A tryptophan on a helix of the target, with leucines and a valine around it and a run of arginines further along, is the landmark of this site. The target is a deacetylase from Burkholderiales (possibly one domain of it), and the binder is a 65-residue minibinder. Every structure and every change in binding described here is a prediction, and none has been measured.

Target sequence: MAGAVCVVLHDVSPARWEGCQRVIKELRRCAADAGVALPLTLLVVPRMHGDAALPARYLHWLHGMAGAGHELALHGLTHRDEGPPLRGLRDYLLRRHYTAGEGEFAALSHADATRRLNEGRAWAQTHGLPMSGFVAPAWLLGESGLQAAADAGFAHTCTLNEVIALPHRQAMPAPSLVFSTRAAWRRGLSLAWNPLVARRARRAPLLRLELHPGDGDHRAVVRCWTGLLSEALRTRAPLRLAEAAQMARRFQA

Starting binder: MKELKKFADFIFNIFTQFYYHHVGFDDDGDGDDDDDDDRDPFIFLIFLLMIAFMRLLLLLEEEEE

Computed backbone of the complex, before any changes:
Amino acid sequence: MAGAVCVVLHDVSPARWEGCQRVIKELRRCAADAGVALPLTLLVVPRMHGDAALPARYLHWLHGMAGAGHELALHGLTHRDEGPPLRGLRDYLLRRHYTAGEGEFAALSHADATRRLNEGRAWAQTHGLPMSGFVAPAWLLGESGLQAAADAGFAHTCTLNEVIALPHRQAMPAPSLVFSTRAAWRRGLSLAWNPLVARRARRAPLLRLELHPGDGDHRAVVRCWTGLLSEALRTRAPLRLAEAAQMARRFQA
Amino acid sequence: MKELKKFADFIFNIFTQFYYHHVGFDDDGDGDDDDDDDRDPFIFLIFLLMIAFMRLLLLLEEEEE
């Protein structure tokens, strides 16, 4: 039984652009070797860690990617947890220790989440970048943020383990292959873990390859995820997240 | 039979969350100073045990098929 695979590139931003291009180069090699068109989903951060710079070359590149059939989706506004003051040890552990301050939407009220989503959508509209999907930084999206995304008219979102069609929140399991590259021990464990996820997911209707700009920077990591992708492409149809959301609507029927 | 599958799904979800938050979360957009590689030897050891347990669960699930 054939399933689907989504290739999602996180943290697309001017500061991460060169890493994104290195990853995309490897993806194009995989697609060429498999003889398939490989549409990507690019998760765009308008003001990555507060940096609002938008070089004309980068914006032109985003338009080119969209025009080539790749999906652009909103990946928060800043990718930084600037939510309310910390309230005790539990809140500190979640928002600072475990997420390294990257969970922008982890503790936002509905009003604050709505404001940020509207601001990101307005940014996309101003620059002519269609974005029907939203993916929360660190996949941390509280109930308020999820409702805000639905209210804002986004057609889909996701978590670490599921793709969710909006506004009715039809969810489908979607195992994620996720690599960690900033330290040698992280790379080693990623190389051991992700093949197990892929093996267990062999029957899942949707597999996601969740790439970050640094995933093109280490040969062993590149060899691993390109190998897993090449294997997935033998039996799975490559989809954008918007198309996977349509699968989620049918899965919940 | 169903109980093994439900148990394995539950354990896999827990390990996936733990993996992401301790190993897989590499979403530091402008972090260029990262020297915590050798500061978490216990996390590394815990993950080796988790990986071994997941391999066992995969083998058990495959036998039930």

That tryptophan is the target's W193. The binder has two helices joined by a long, aspartate-rich loop. From the first helix, F12, F15 and Y19 lie against W193, and Y19 also hydrogen bonds to the target's S190, N194 and V178 backbone. The second helix follows the target's W185, L189 and L196, while the binder's D9, E61, E62 and E65 pair with target arginines between R199 and R203. Each variant is compared with the template, meaning the best design so far, and edits always refer to the binder.

F44→Y is predicted to be tolerated, and the template stays as it is. In the second helix, the phenylalanine rests against the target's W185 and L189. The tyrosine keeps only L189, and binder F12 loses touch with target W193. The position seems to have room for a hydroxyl, but that group finds no hydrogen-bond partner on the target.

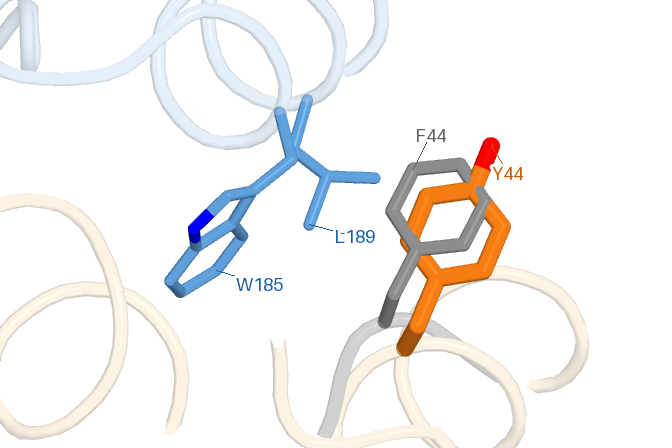
F44→Y beside the target's W185 and L189, with the old side chain in gray, the new one in orange and target residues in blue. Here and below, any dashes link polar atoms that lie close in one sampled model; some don't hold up in repeat predictions, and the text doesn't count them.

F25→M scores level with the template and is not kept. This loop phenylalanine spans the target's T99, E102 and A138, whereas methionine reaches only T99. Binder Y20 gains a hydrogen bond to the target's A138 backbone, while binder D26 gives up contacts with target S180, T181 and R182. These shifts may offset each other, and the ring looks dispensable.

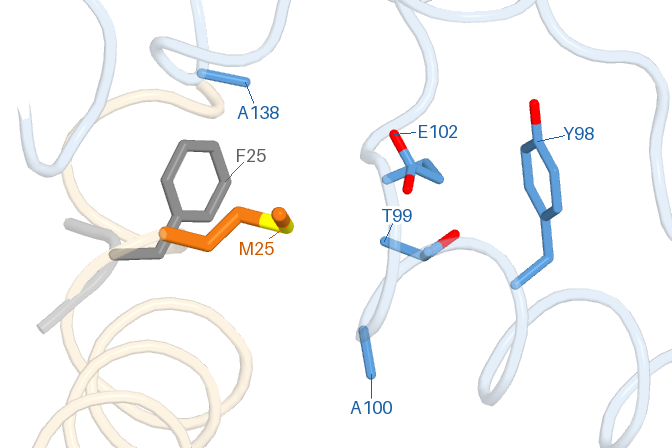
F25→M with the target's Y98, T99, E102 and A138.

With F47→K, predicted binding is weaker, so the edit is dropped. The phenylalanine, in the second helix, covers the target's L189. The lysine variant cannot be placed on the target with confidence, which leaves no new contacts to interpret. A plausible reason for the loss is the cost of putting a charge against a nonpolar surface.

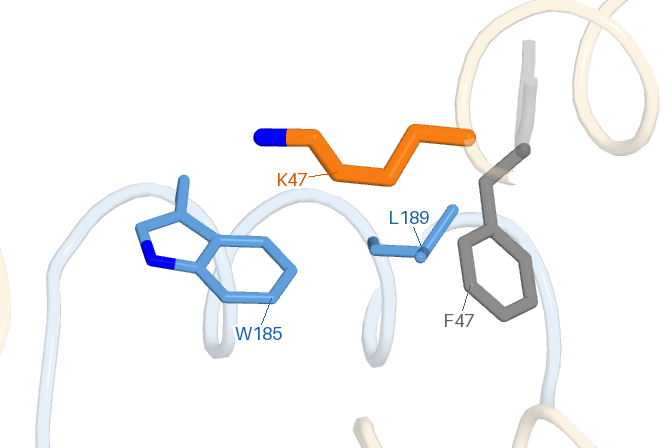
F47→K near the target's W185 and L189.

R39→Y is predicted to bind better and becomes the template. The loop arginine has no lasting contact with the target, but the tyrosine lies against target W185. Binder D38 also gains a salt bridge to target R182, and binder I51 reaches A192, although Y20 loses target V178 and E65 loses R203. An aromatic ring suits a tryptophan's broad face, and removing a positive charge near an arginine-rich surface may help too.

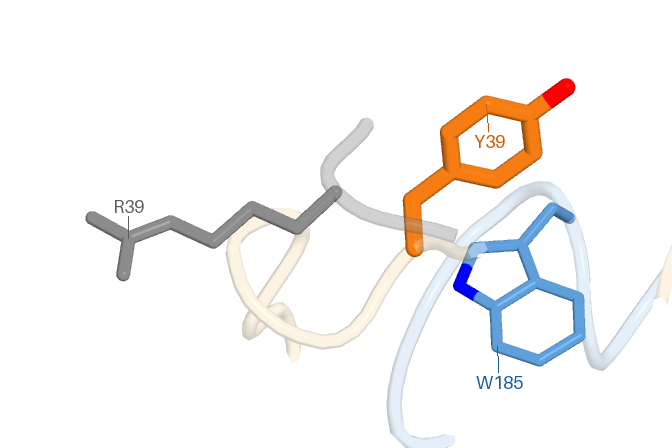
R39→Y next to the target's W185.

N13→V/F44→L/I51→G/E65→D scores below the template and is discarded. Position 13 only grazes the target's N161 with either side chain. L44 keeps target L189 but not W185, and D65 pairs with R203 in place of R202. Glycine at 51 gives up the isoleucine's hold on target A192 and most of its contact with L196, which binder L58 also loses. Since glycine both removes nonpolar surface and destabilizes helices, it is a reasonable suspect, but the four edits cannot be separated.

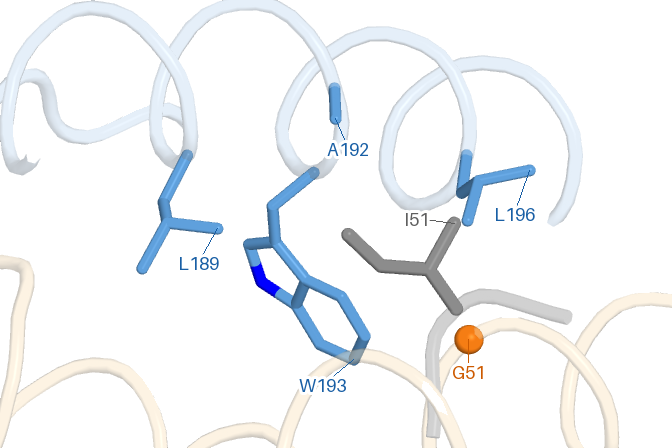
I51→G with the target's L189, A192, W193 and L196.

D9→W lowers predicted affinity, and the template keeps its aspartate. From the first helix, D9 forms a salt bridge with the target's R200, which the tryptophan merely brushes. Among other shifts, binder D27 gains a salt bridge to target R182 and binder I51 loses A192. A ring can stack on an arginine in principle, but here it apparently fails to replace the charge pair.

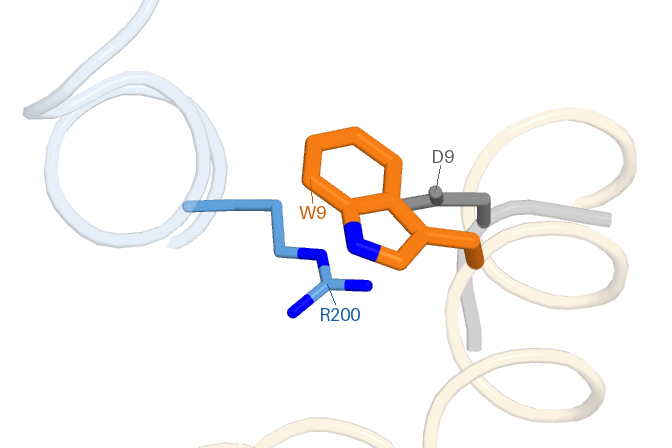
D9→W facing the target's R200.

L58→I is predicted to be advantageous and is carried forward. Both side chains sit in the second helix against the target's L196, R199 and R200, so the local contacts do not explain the gain. Elsewhere, binder Y20 regains target V178, D27 and E65 form salt bridges with target R182 and R203 respectively, and I51 loses A192. The differently branched side chain may seat the helix a little differently.

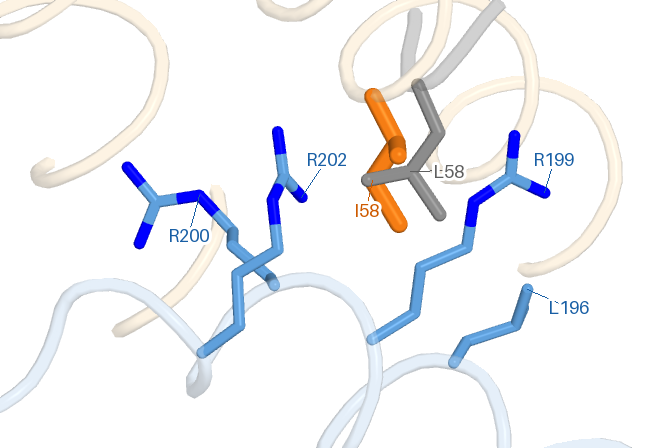
L58→I among the target's L196, R199, R200 and R202.

D9→L is predicted to be damaging and is set aside. Like tryptophan, leucine trades the salt bridge with target R200 for a glancing contact, and binder D27 also loses its pairing with target R182. Two nonpolar residues of very different size both fall short here, which points to the missing negative charge as the cause.

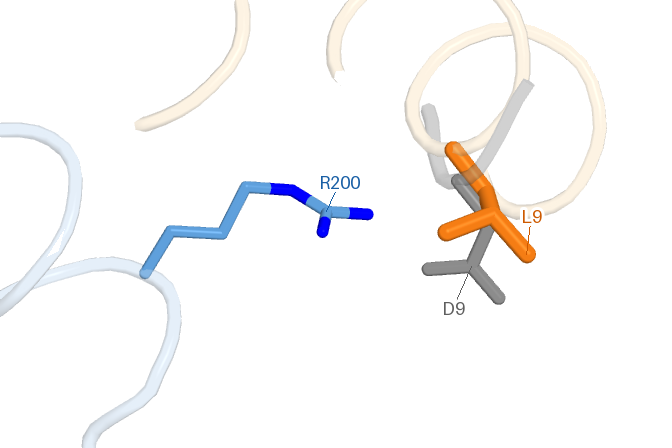
D9→L facing the target's R200.

D40→N leaves predicted binding essentially unchanged, so the template stands. Neither residue holds a contact with the target from this loop position, and its charge seems to matter little.

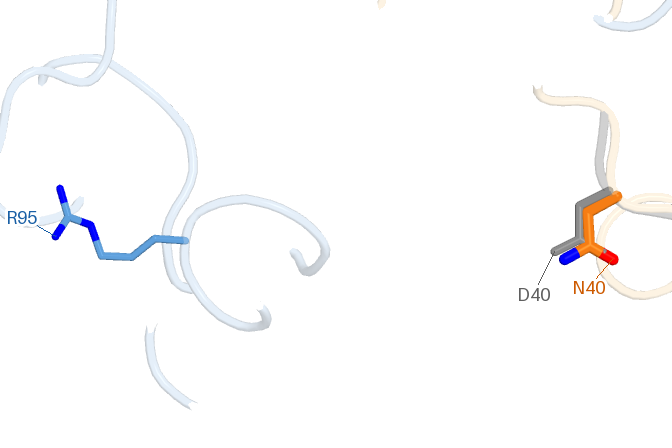
D40→N, with the target's R95 nearby.

D26→V/D28→W/D35→K/E65→Q scores about the same as the template and is not adopted. Valine loses the aspartate's hydrogen bonds to the target's S180 and T181 backbone, but also removes a negative charge near target D215. W28 keeps the backbone hydrogen bond to target R16 and adds contact with H79 and E102. Position 35 stays clear of the target, and Q65 gives up the salt bridges to R202 and R203. Either gains and losses cancel, or these loop and terminal contacts count for little.

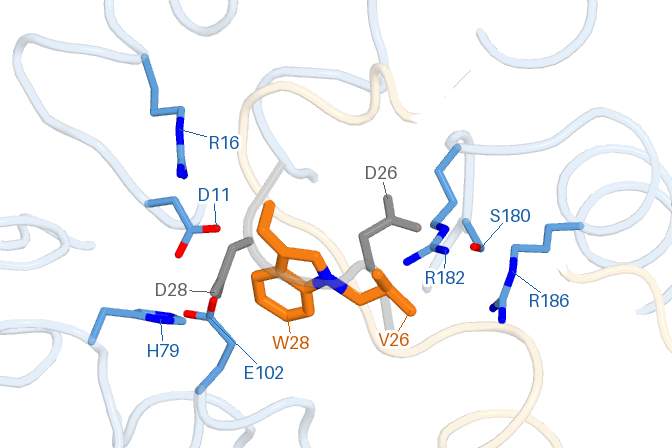
D28→W and D26→V with target residues including R16, H79, E102 and S180.

For D32→H, predicted affinity holds steady, and the edit is left out. Aspartate and histidine both sit in the loop without engaging the target, which fits the lack of effect.

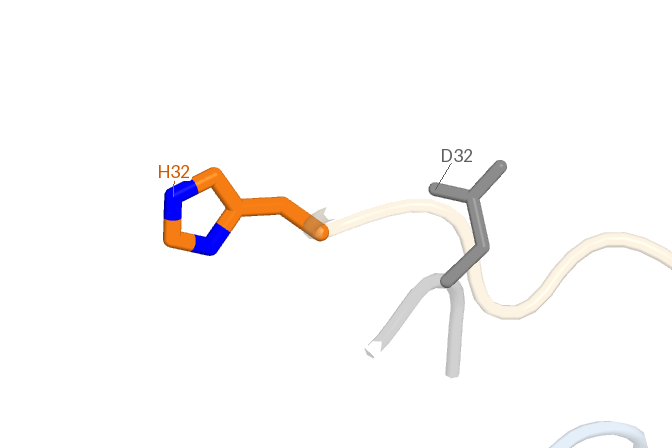
D32→H, with no target residue close enough to be drawn.

D27→S is predicted to be tolerated, without displacing the template. The loop aspartate has a salt bridge with the target's R182, while serine hydrogen bonds to target E102 instead. Binder V23 loses side-chain contact with target R186, and D26 loses its hydrogen bond to S180. Lying between oppositely charged target residues, this position appears able to swap one polar partner for another.

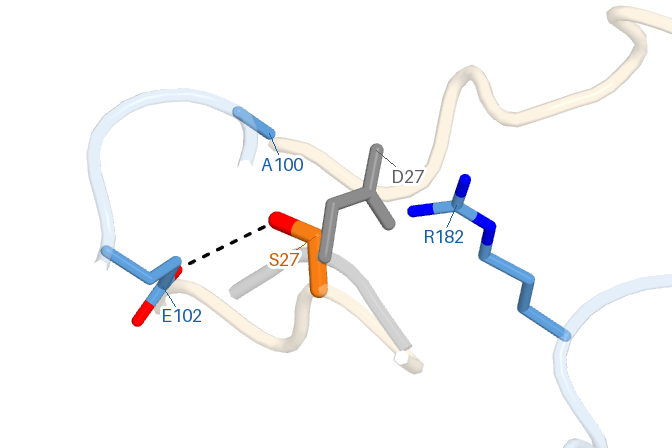
D27→S with the target's A100, E102 and R182.

A8→L/D9→S/H22→L/D35→L scores far below the template and is rejected. L8 loses the alanine's faint touch on target R200, and S9 cannot make the salt bridge to it. Where H22 skims the target's W185 and R186, L22 meets Y98 and forms a backbone hydrogen bond to R186. L35 just reaches target A183. The first helix's contacts also rearrange: F12 gains target W193 as F15 loses it, Y19 no longer rests on S190, and Y20 leaves A138. Losing D9 probably contributes, given the earlier variants there, but no single edit can be blamed for the size of the drop.

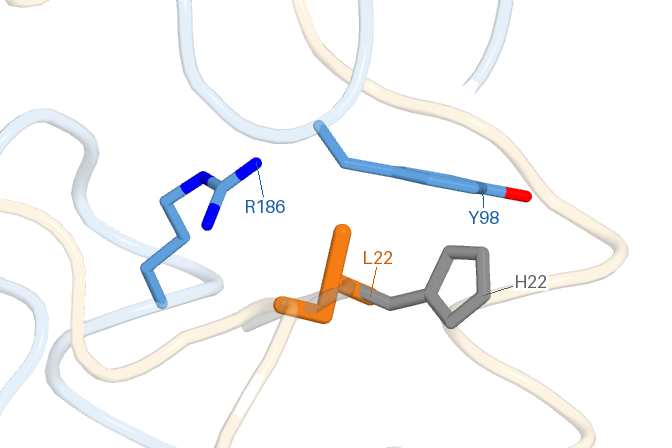
H22→L with the target's Y98 and R186.

D34→V makes no real difference to predicted binding and is not retained. The loop aspartate has a marginal contact with the target's R182, and valine has none. Binder D27 and D38 both lose their salt bridges to R182 as well, suggesting that those pairings are not essential.

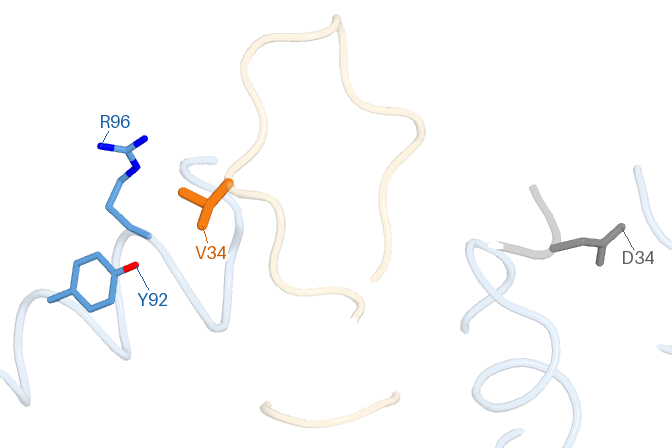
D34→V near the target's Y92 and R96, with the old binder laid onto the new pose.

M54→F is predicted to bind worse, so methionine stays. From the second helix it lies against the target's W193, while phenylalanine touches W193, L196 and R200. The broader contact does not account for the loss. Perhaps a rigid ring fits this tight spot less comfortably than a flexible chain does.

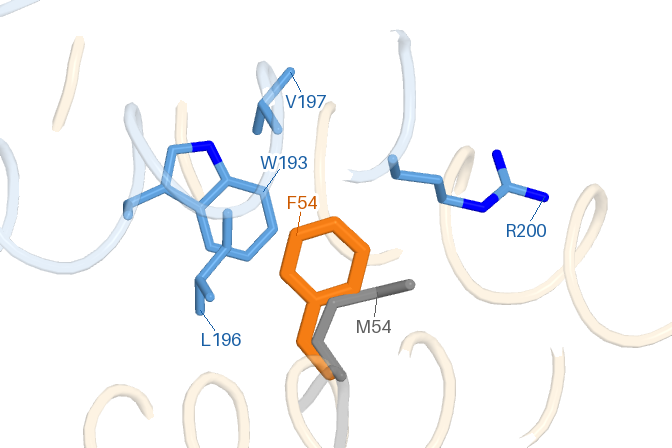
M54→F with the target's W193, L196, V197 and R200.

H21→R/F25→L/D40→N/F47→M scores above the template and replaces it. H21, in the first helix, hardly reaches the target's L140, whereas arginine lies along it and hydrogen bonds to the A138 backbone. L25 contacts target T99 in place of A138, and N40 just brushes W185. M47 keeps target L189 and adds W193, staying nonpolar where the earlier lysine was charged. Binder Q17 and I43 also gain contact with target L160 and W185 respectively. D40→N is neutral alone, so the benefit probably involves the other edits, though none is isolated.

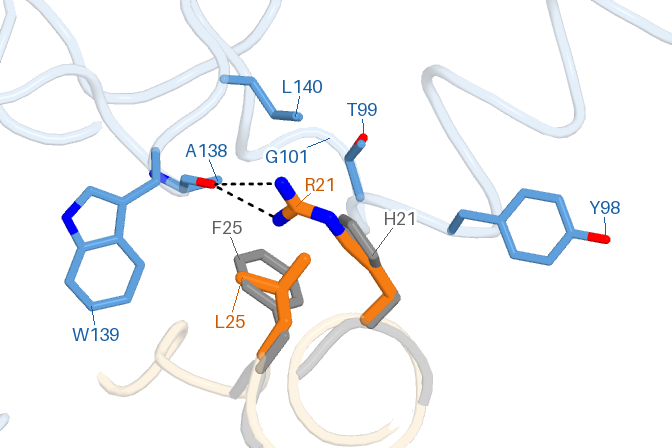
F25→L and H21→R with target residues including T99, A138, W139 and L140.

This last template is the best design overall. It carries H21→R/F25→L/R39→Y/D40→N/F47→M/L58→I, has a confidently modelled interface, and is predicted to bind far better than the starting binder.

Final binder: MKELKKFADFIFNIFTQFYYRHVGLDDDGDGDDDDDDDYNPFIFLIMLLMIAFMRLLILLEEEEE

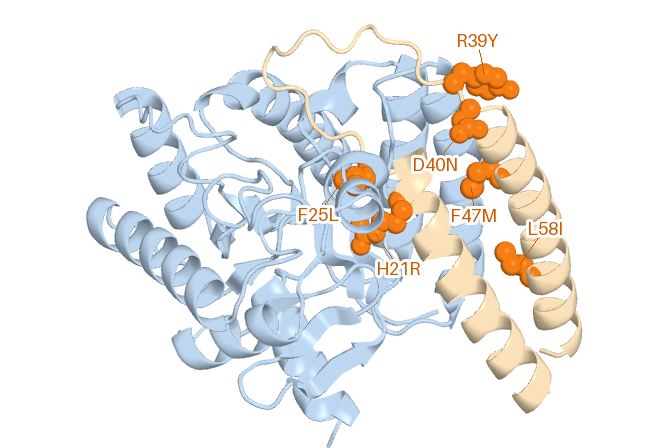
The whole final complex, with the target in pale blue, the binder in pale orange and side chains that differ from the start as orange spheres.

For this target, the predictions favor nonpolar cover along the helical surface from W185 to V197, with acids facing the arginines beyond it. On the binder, that means an aromatic residue at 39 against target W185, nonpolar side chains at 44, 47 and 51 over L189 and L196, methionine rather than phenylalanine at 54 beside W193, and isoleucine rather than leucine at 58. Aspartate at 9, paired with target R200, is the best-supported charge.

Binder F12, F15, Y19 and Y20 provide the first helix's aromatic contacts, and E61 and E62 add salt bridges, though none of them is tested by an edit. Arginine at 21 fits beside target A138 and L140, with support only from a combined variant. Loop positions 25, 27, 32, 34 and 40 tolerate the substitutions tried. The predictions argue against removing the acid at 9, placing lysine at 47 and, less certainly, using glycine at 51. They also show that a side chain touching more of the target need not improve the design.